User: The target is a putative Fur family transcriptional regulator from Chloroflexota.

Target sequence: MSHSLHQSLAARGYRLTAARRAILDTLLDSGGHLTADELTDLVRGRSAGIGRMTVYRTLELLCGLGLLRPVYQGTGAAHYVLMHDGHHHHLVCSGCGRVIEFDECALGDLPARIAGRYGFRVEGHLLELYGVCVECS

Starting minibinder: GEEEEEEEEEKREDLKEYVSGIFDSIEDMFVKTINKLKSSGASSEELKEKEREMNRFVKFAMEVMKLLN

Structure prediction before any mutation:
Amino acid sequence: MSHSLHQSLAARGYRLTAARRAILDTLLDSGGHLTADELTDLVRGRSAGIGRMTVYRTLELLCGLGLLRPVYQGTGAAHYVLMHDGHHHHLVCSGCGRVIEFDECALGDLPARIAGRYGFRVEGHLLELYGVCVECS
Amino acid sequence: GEEEEEEEEEKREDLKEYVSGIFDSIEDMFVKTINKLKSSGASSEELKEKEREMNRFVKFAMEVMKLLN
């Protein structure tokens, strides 16, 4: 799993520079769902000399490839979320910010049924559920 | 042809990477200066002013990068 982003980038002909690798590793280790500033702070803790410009360039590249999507939660800054085979399923606690990934099985055949009903070819989906965990209730 | 387009795009990506590296290095100098000010007991106002300077630089750098696209 940790190599899927690296492989996707290389397979599309993009160079995997040391800076890009550090950013990708940091993003994967964090589980995603970060603003650009949060990612920059995490990367700086691991690699000196990487700043916001290189982070933004890398995020823009990954978004253009469909590997990340920006999610706007009304806070003014986009959160970048990892897409797994075009899919993203997160449960987000509005109290503590905890993010829980849940698998595609929770939706069952719902995407296929909707596609059939409305005459669509579904290429992926993004599902985030917002609420409070029991510890924040 | 195709070889010329690939060579030109590679040169553009190299330029963007080079310029981004310069901007990151300048940002790093701001970060180091802020850290030095903190450790020397600088006032909250001095720290906020230096942080505002850094953020103005980053905003300028973002605009320059847009022009290179």
């Amino acid at each position: 799993m940790s190599h899927s982003l690296h492989q996707s980038l290389a397979a599309r002909g993009y160079r995997l520079t040391a800076a890009r690798r550090a950013i990708l590793d940091t993003l994967l280790d964090s589980g995603g769902h970060l603003t650009a500033d949060e990612l920059t702070d995490l990367v700086r803790g691991r690699s000196a000399g990487i700043g916001r410009m290189t982070v933004y360039r890398t995020l823009e590249l990954l978004c253009g490839l469909g590997l990340l999507r920006p999610v706007y939660q009304g806070t003014g800054a986009a959160h970048y979320v990892l897409m797994h085979d075009g899919h993203h399923h997160h449960l987000v606690c509005s109290g503590c910010g905890r993010v829980i990934e849940f698998d595609e099985c929770a939706l069952g055949d719902l995407p296929a049924r909707i596609a059939g009903r409305y005459g669509f070819r579904v290429e992926g989906h993004l599902l985030e559920l917002y609420g409070v965990c029991v510890e924040c209730s | 042809g195709e070889e010329e387009e690939e060579e030109e795009e590679e040169k553009r990506e190299d330029l963007k990477e080079y310029v981004s590296g310069i901007f990151d290095s300048i940002e790093d100098m701001f970060v180091k200066t802020i850290n030095k000010l903190k450790s020397s007991g600088a006032s909250s106002e001095e720290l906020k002013e230096k942080e505002r300077e850094m953020n103005r630089f980053v905003k300028f750098a973002m605009e320059v990068m847009k022009l290179l696209n």

Expert: All structures and binding outcomes here are computed predictions, with no measurements behind them.

User: What does V58E do? The binder's Val58, in helix 2, rests against the target's Arg52.

Expert: Predicted binding is greatly reduced, and the variant has no reliable bound pose. Glutamate might seem a natural partner for arginine, but this position probably needs a nonpolar side chain against the arginine's carbon stem.

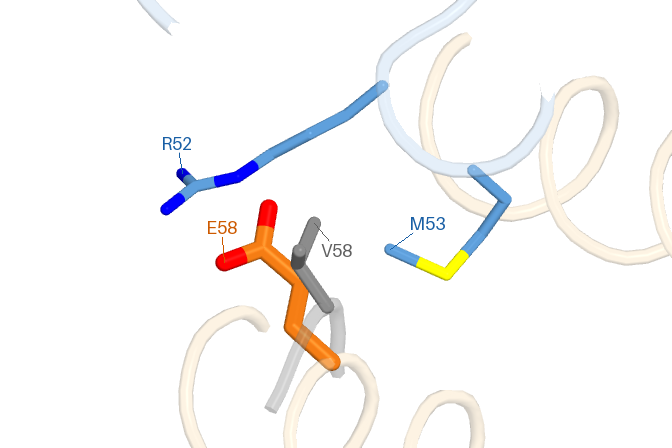
V58E beside target Arg52 and Met53, with the old side chain gray, the new one orange and target residues blue. Only one of the repeated predictions is pictured each time, with dashes for its possible hydrogen bonds; the discussion ignores those that don't recur across predictions.

User: What about E13D, K16Y and N55Q? Binder Glu13 forms a salt bridge with target Arg57, which binder Lys16 grazes, and binder Asn55 hydrogen-bonds to target Arg52.

Expert: This variant ranks far lower than the starting design. No dependable complex emerges, so the contacts cannot show which edit does the damage.

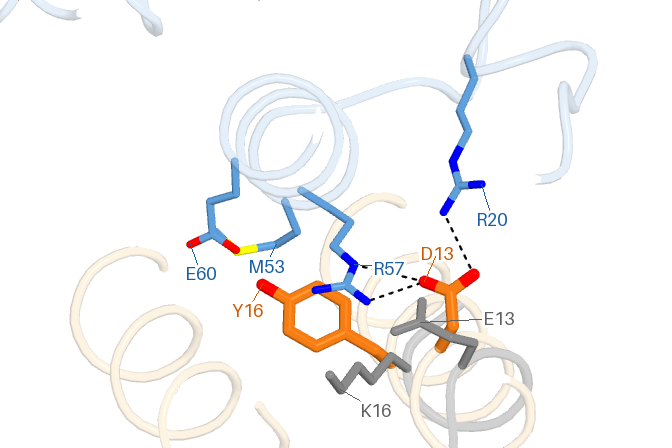
E13D and K16Y with target Arg20, Met53, Arg57 and Glu60.

User: And E13Q, S20E and M65Q? Besides the Glu13 salt bridge, these alter binder Ser20 and Met65, which brush target Met53 and Arg57, with the serine also near target Thr54.

Expert: Predicted binding is much weaker, with no trustworthy pose. A larger, charged residue at position 20 may crowd the target helix, though any of the edits could contribute.

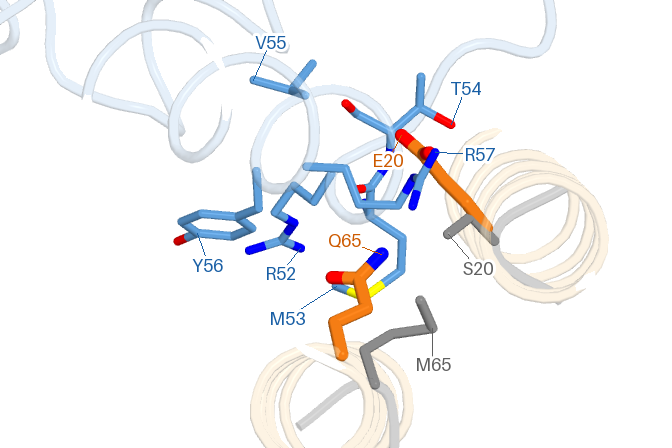
S20E and M65Q laid onto the earlier pose, beside target Arg52 through Arg57.

User: How do E27W and M54E fare? Binder Glu27 forms salt bridges with target Arg44 and Arg52 and hydrogen-bonds to the latter's backbone. Binder Met54 only skims that same Arg52.

Expert: The variant ranks lower. The new tryptophan lies against target Arg52, Met53 and Tyr56, while the new glutamate finds no lasting partner. The pose shifts and, despite some added contacts, binder Glu13, Asp14 and Glu17 lose their salt bridges. The extra packing apparently fails to repay the lost charge pairing.

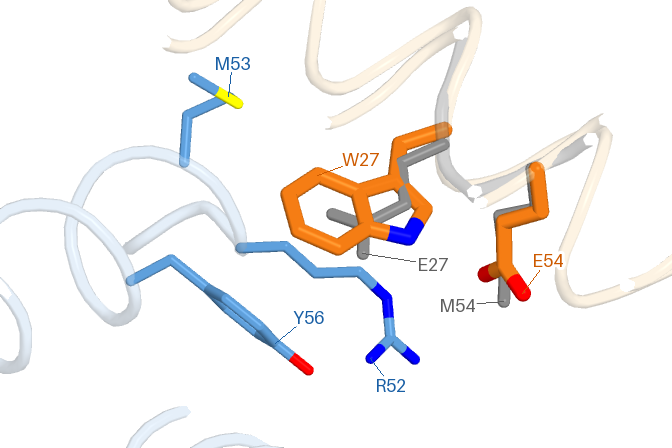
E27W and M54E near target Arg52, Met53 and Tyr56, with the old binder laid onto the new pose.

User: What if E13Q comes with D28N? Binder Glu13 pairs with target Arg57, and binder Asp28 just reaches target Gly49.

Expert: Predicted binding is essentially unchanged, so the starting design remains the running best. Binder Gln13 holds target Arg57 by a hydrogen bond in place of the salt bridge, and binder Asn28 hydrogen-bonds to the backbone of target Gly49. A loss and a gain may be cancelling.

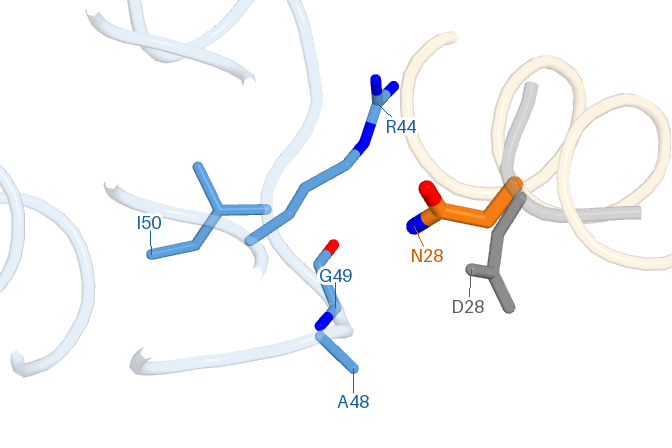
D28N with target Arg44, Ala48, Gly49 and Ile50.

User: What does A61Q do? Binder Ala61 sits against target Met53.

Expert: It is predicted to diminish binding sharply, leaving no credible pose. A long, polar glutamine probably cannot fit where a methyl group meets the methionine.

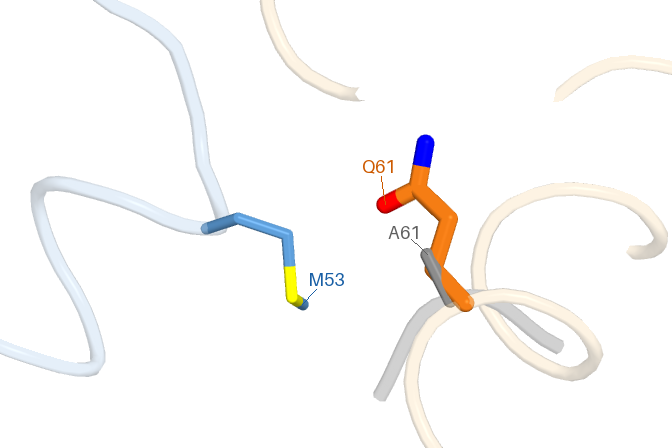
A61Q beside target Met53.

User: And V31Q? Binder Val31 makes only glancing contact with target Arg44.

Expert: Predicted binding is weaker. The glutamine touches that arginine just as lightly, so the contacts do not explain the result.

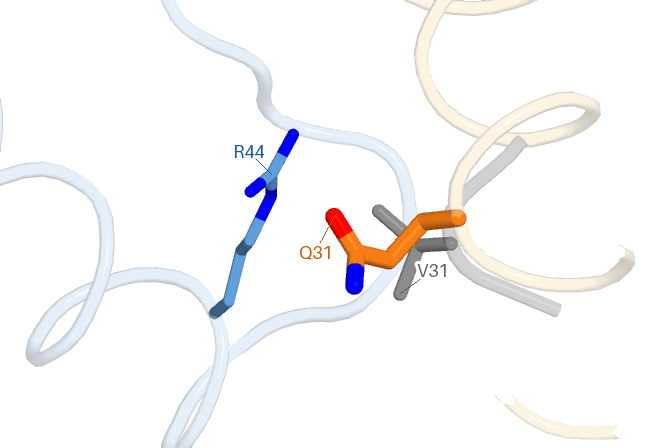
V31Q beside target Arg44.

User: What about D28N alone, where the binder's aspartate grazes target Gly49?

Expert: It ranks higher and becomes the running best. Binder Asn28 hydrogen-bonds to the backbone of target Ala48 and Gly49. Unlike aspartate, an amide can donate hydrogen bonds to carbonyls, which likely suits this loop. The result also suggests that E13Q offset this gain earlier, and that the charge at position 13 is useful.

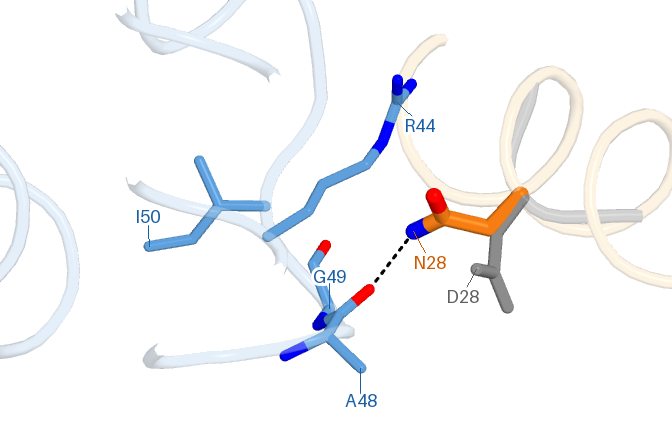
D28N alone, with target Arg44, Ala48, Gly49 and Ile50.

User: With Asn28 in place, what do E10L and K16L do? Binder Glu10 has no steady partner, and binder Lys16 lies against the like-charged target Arg57.

Expert: Predicted binding is improved, and both edits join the running best. Binder Leu10 covers target Gly13 and Tyr14, while binder Leu16 keeps the contact with target Arg57. Binder Glu17 also gains a hydrogen bond to target Thr17. Added nonpolar contact and relief of charge repulsion are both plausible causes, but their shares cannot be separated.

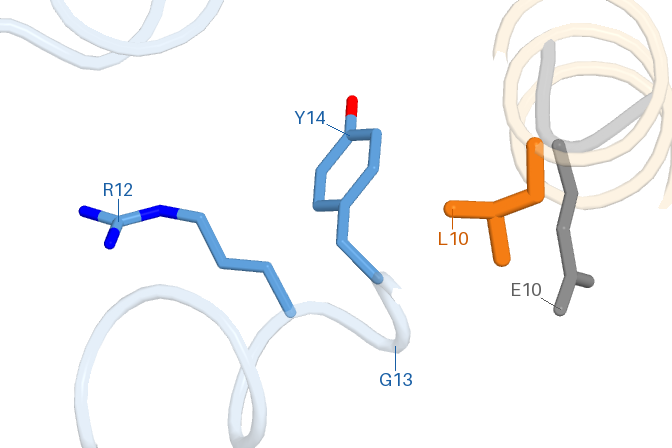
E10L near target Arg12, Gly13 and Tyr14, with the old binder laid onto the new pose.

User: How about E13D, S20A and V58F? Binder Glu13 now pairs with target Arg20 and Arg57 and touches target Tyr14 and Leu61. Binder Ser20 meets target Met53, and binder Val58 meets target Arg52.

Expert: This is expected to be a stronger binder, and it becomes the running best. Binder Asp13 keeps the salt bridges and the tyrosine contact, and binder Ala20 stays against the methionine. Binder Phe58 spreads across target Arg52, Met53 and Tyr56, and binder Asn69 gains a hydrogen bond to target Glu60. The ring's broader coverage may help, though no edit is tested alone.

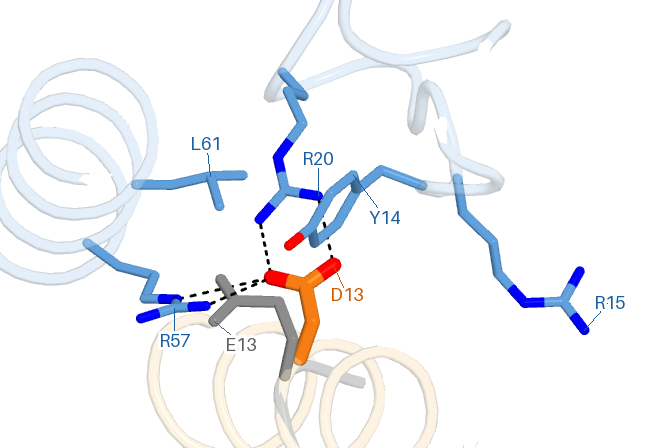
E13D among target Tyr14, Arg15, Arg20, Arg57 and Leu61.

User: What does A20H do to that design? Binder Ala20 rests on target Met53.

Expert: The variant ranks far lower. The histidine contacts target Met53 and Arg57, while binder Met65 loses that arginine and binder Asn69 loses target Glu60. The ring is probably too bulky for this spot and disturbs its neighbors.

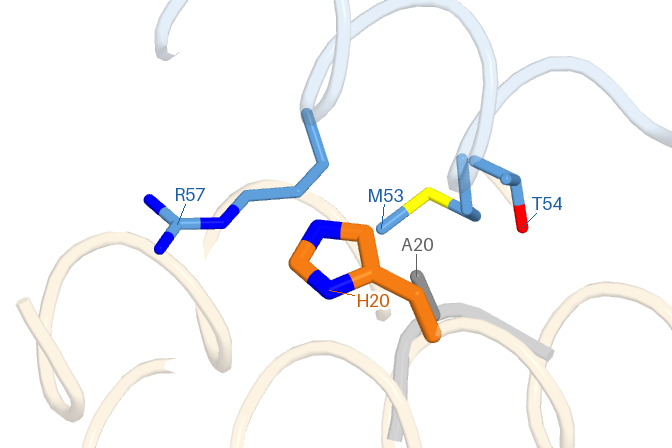
A20H with target Met53, Thr54 and Arg57.

User: And A20V with E27M? The binder's alanine touches target Met53, and its glutamate pairs with target Arg44 and Arg52.

Expert: Predicted binding is reduced. Binder Val20 reaches target Met53, Thr54 and Arg57, but binder Met27 holds nothing steadily, and binder Asp24 loses its hydrogen bond to target Gly51. The missing salt bridges are a likely cost, and valine's bulk may add to it.

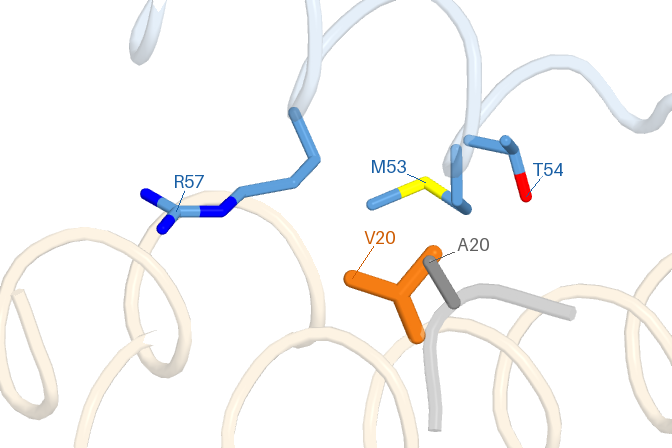
A20V with target Met53, Thr54 and Arg57.

User: What happens with D13H, F58I and N69H? Binder Asp13 pairs with target Arg20 and Arg57, binder Phe58 covers target Arg52, Met53 and Tyr56, and binder Asn69 hydrogen-bonds to target Glu60.

Expert: Together they are predicted to diminish binding greatly. Binder His13 retains only target Tyr14, binder Ile58 retains only target Arg52, and binder His69 merely brushes target Arg57. Losing charge pairing and aromatic coverage at once probably explains much of the drop.

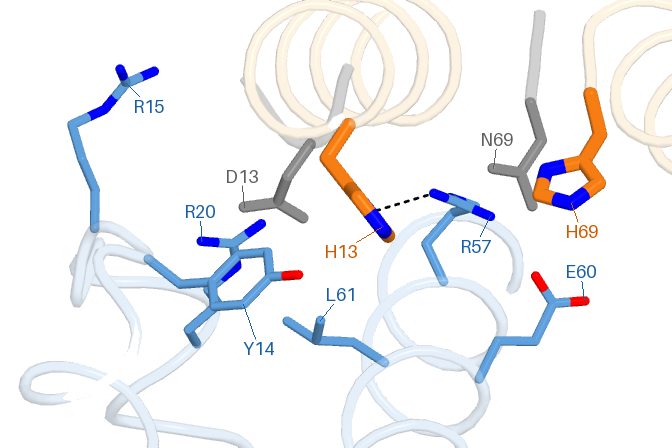
D13H and N69H with target Tyr14, Arg20, Arg57 and Glu60.

User: How do L16V, F58Y and M65F fare? Binder Leu16 touches target Arg57, binder Phe58 lies over target Arg52, Met53 and Tyr56, and binder Met65 meets target Met53 and Arg57.

Expert: The variant is expected to be a weaker binder. The valine keeps its arginine contact, but target Tyr56 now meets binder Phe65 instead of position 58, and the hydrogen bond to target Glu60 disappears. The new rings may compete for the same surface, although no single edit can be blamed.

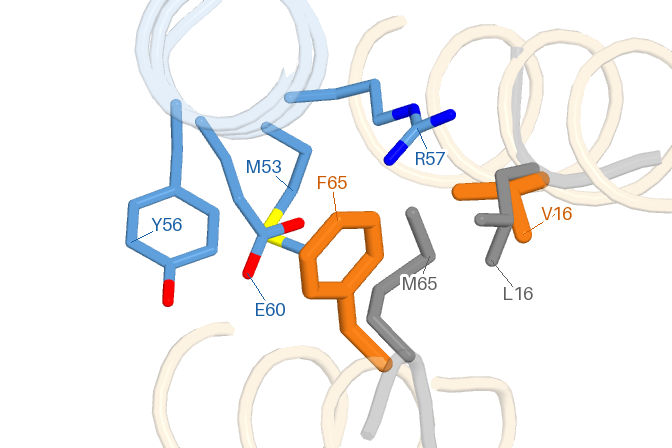
M65F and L16V with target Met53, Tyr56, Arg57 and Glu60.

User: What about D13N, M54Q and F58I? These replace the binder's aspartate between target Arg20 and Arg57, its methionine skimming target Arg52, and its ring over target Arg52, Met53 and Tyr56.

Expert: Predicted binding is far weaker. Binder Asn13 touches target Tyr14 and hydrogen-bonds to target Arg57, but forms no salt bridges. Binder Gln54 has no stable contact, and binder Ile58 again reaches only target Arg52. Keeping aspartate's shape seems insufficient when both its charge and the ring at 58 are gone.

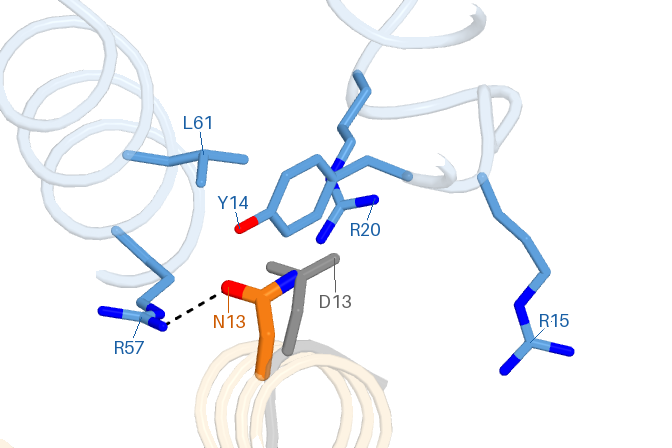
D13N among target Tyr14, Arg15, Arg20, Arg57 and Leu61.

User: And D13V, D24T and A61V? Binder Asp13 holds its arginines, and binder Ala61 touches target Met53. Binder Asp24 hydrogen-bonds to the target backbone from Gly51 through Thr54 and to that threonine's side chain.

Expert: This ranks far lower, and no convincing complex is predicted. Binder Asp24 caps the start of a target helix, where exposed backbone NH groups favor a carboxylate. Threonine is likely a poor substitute, but lost charge at 13 and extra bulk at 61 could also matter.

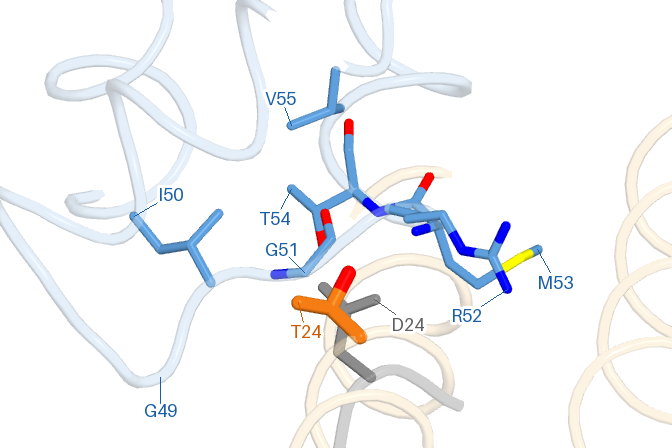
D24T laid onto the earlier pose, beside target Gly49 through Val55.

User: What do E17K, G21K and D24G do? Binder Glu17 engages target Thr17 and Arg20, binder Gly21 grazes target Thr54, and binder Asp24 supplies that cap.

Expert: Predicted binding is sharply reduced, without a reliable pose. The lysines put positive charge opposite an arginine-rich surface, and the new glycine removes the cap and may loosen helix 1. Any of these could be responsible.

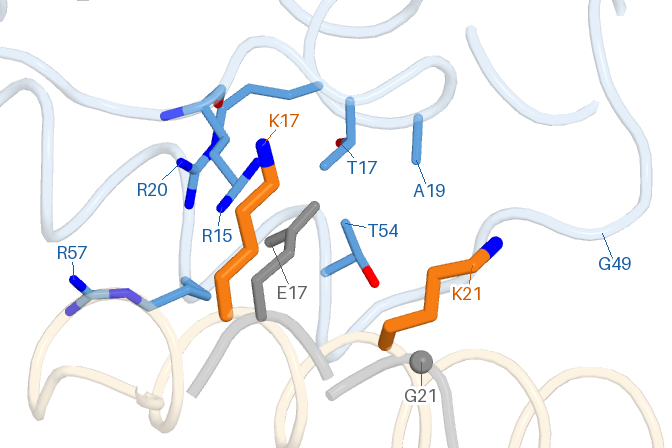
E17K and G21K laid onto the earlier pose, near target Thr17, Arg20, Thr54 and Arg57.

User: How about E17A, F23W and F58L? Binder Glu17 holds target Thr17 and Arg20. Binder Phe23 and Phe58 both touch target Met53, with Phe58 also covering target Arg52 and Tyr56.

Expert: The variant is expected to be a much weaker binder, and its placement is uncertain. Alanine cannot make glutamate's polar contacts, and the other edits may spoil the fit around the methionine, but their effects are not separable.

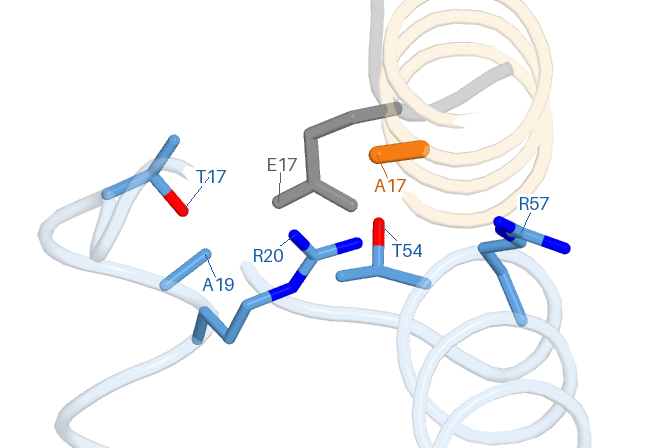
E17A laid onto the earlier pose, near target Thr17, Ala19, Arg20, Thr54 and Arg57.

User: Which design is best overall, and what does this target want from a binder?

Expert: The best design carries E10L, E13D, K16L, S20A, D28N and V58F. It ranks far higher than the start, and its interface is predicted with confidence.

Final sequence: GEEEEEEEELKRDDLLEYVAGIFDSIENMFVKTINKLKSSGASSEELKEKEREMNRFFKFAMEVMKLLN

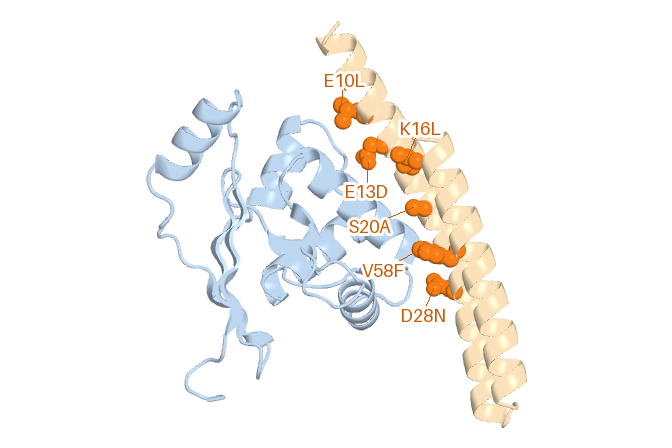
The final complex, with the target pale blue, the binder pale orange and side chains that differ from the start as orange spheres.

The predictions favor a close nonpolar fit around target Met53, supplied by binder Ala20, Phe23, Phe58, Ala61, Met62 and Met65. Positions 20 and 61 do best small, and phenylalanine at 58 extends the packing to target Arg52 and Tyr56.

They also favor acidic side chains along helix 1. Binder Asp13, Asp14, Glu17 and Glu27 pair with the target's arginines, and binder Asp24 caps the target helix. At the edges, the favored choices are asparagine at 28 for the backbone of target Gly49, and leucines at 10 and 16 against target Tyr14 and Arg57.

The clearest things to avoid, judging from single edits, are bulky polar residues at 20 or 61, glutamate at 58 and, less severely, glutamine at 31. The predictions also disfavor removing the acids at 13, 17, 24 or 27, adding lysines opposite the arginines, or replacing binder Phe58, though those lessons rest on combined edits.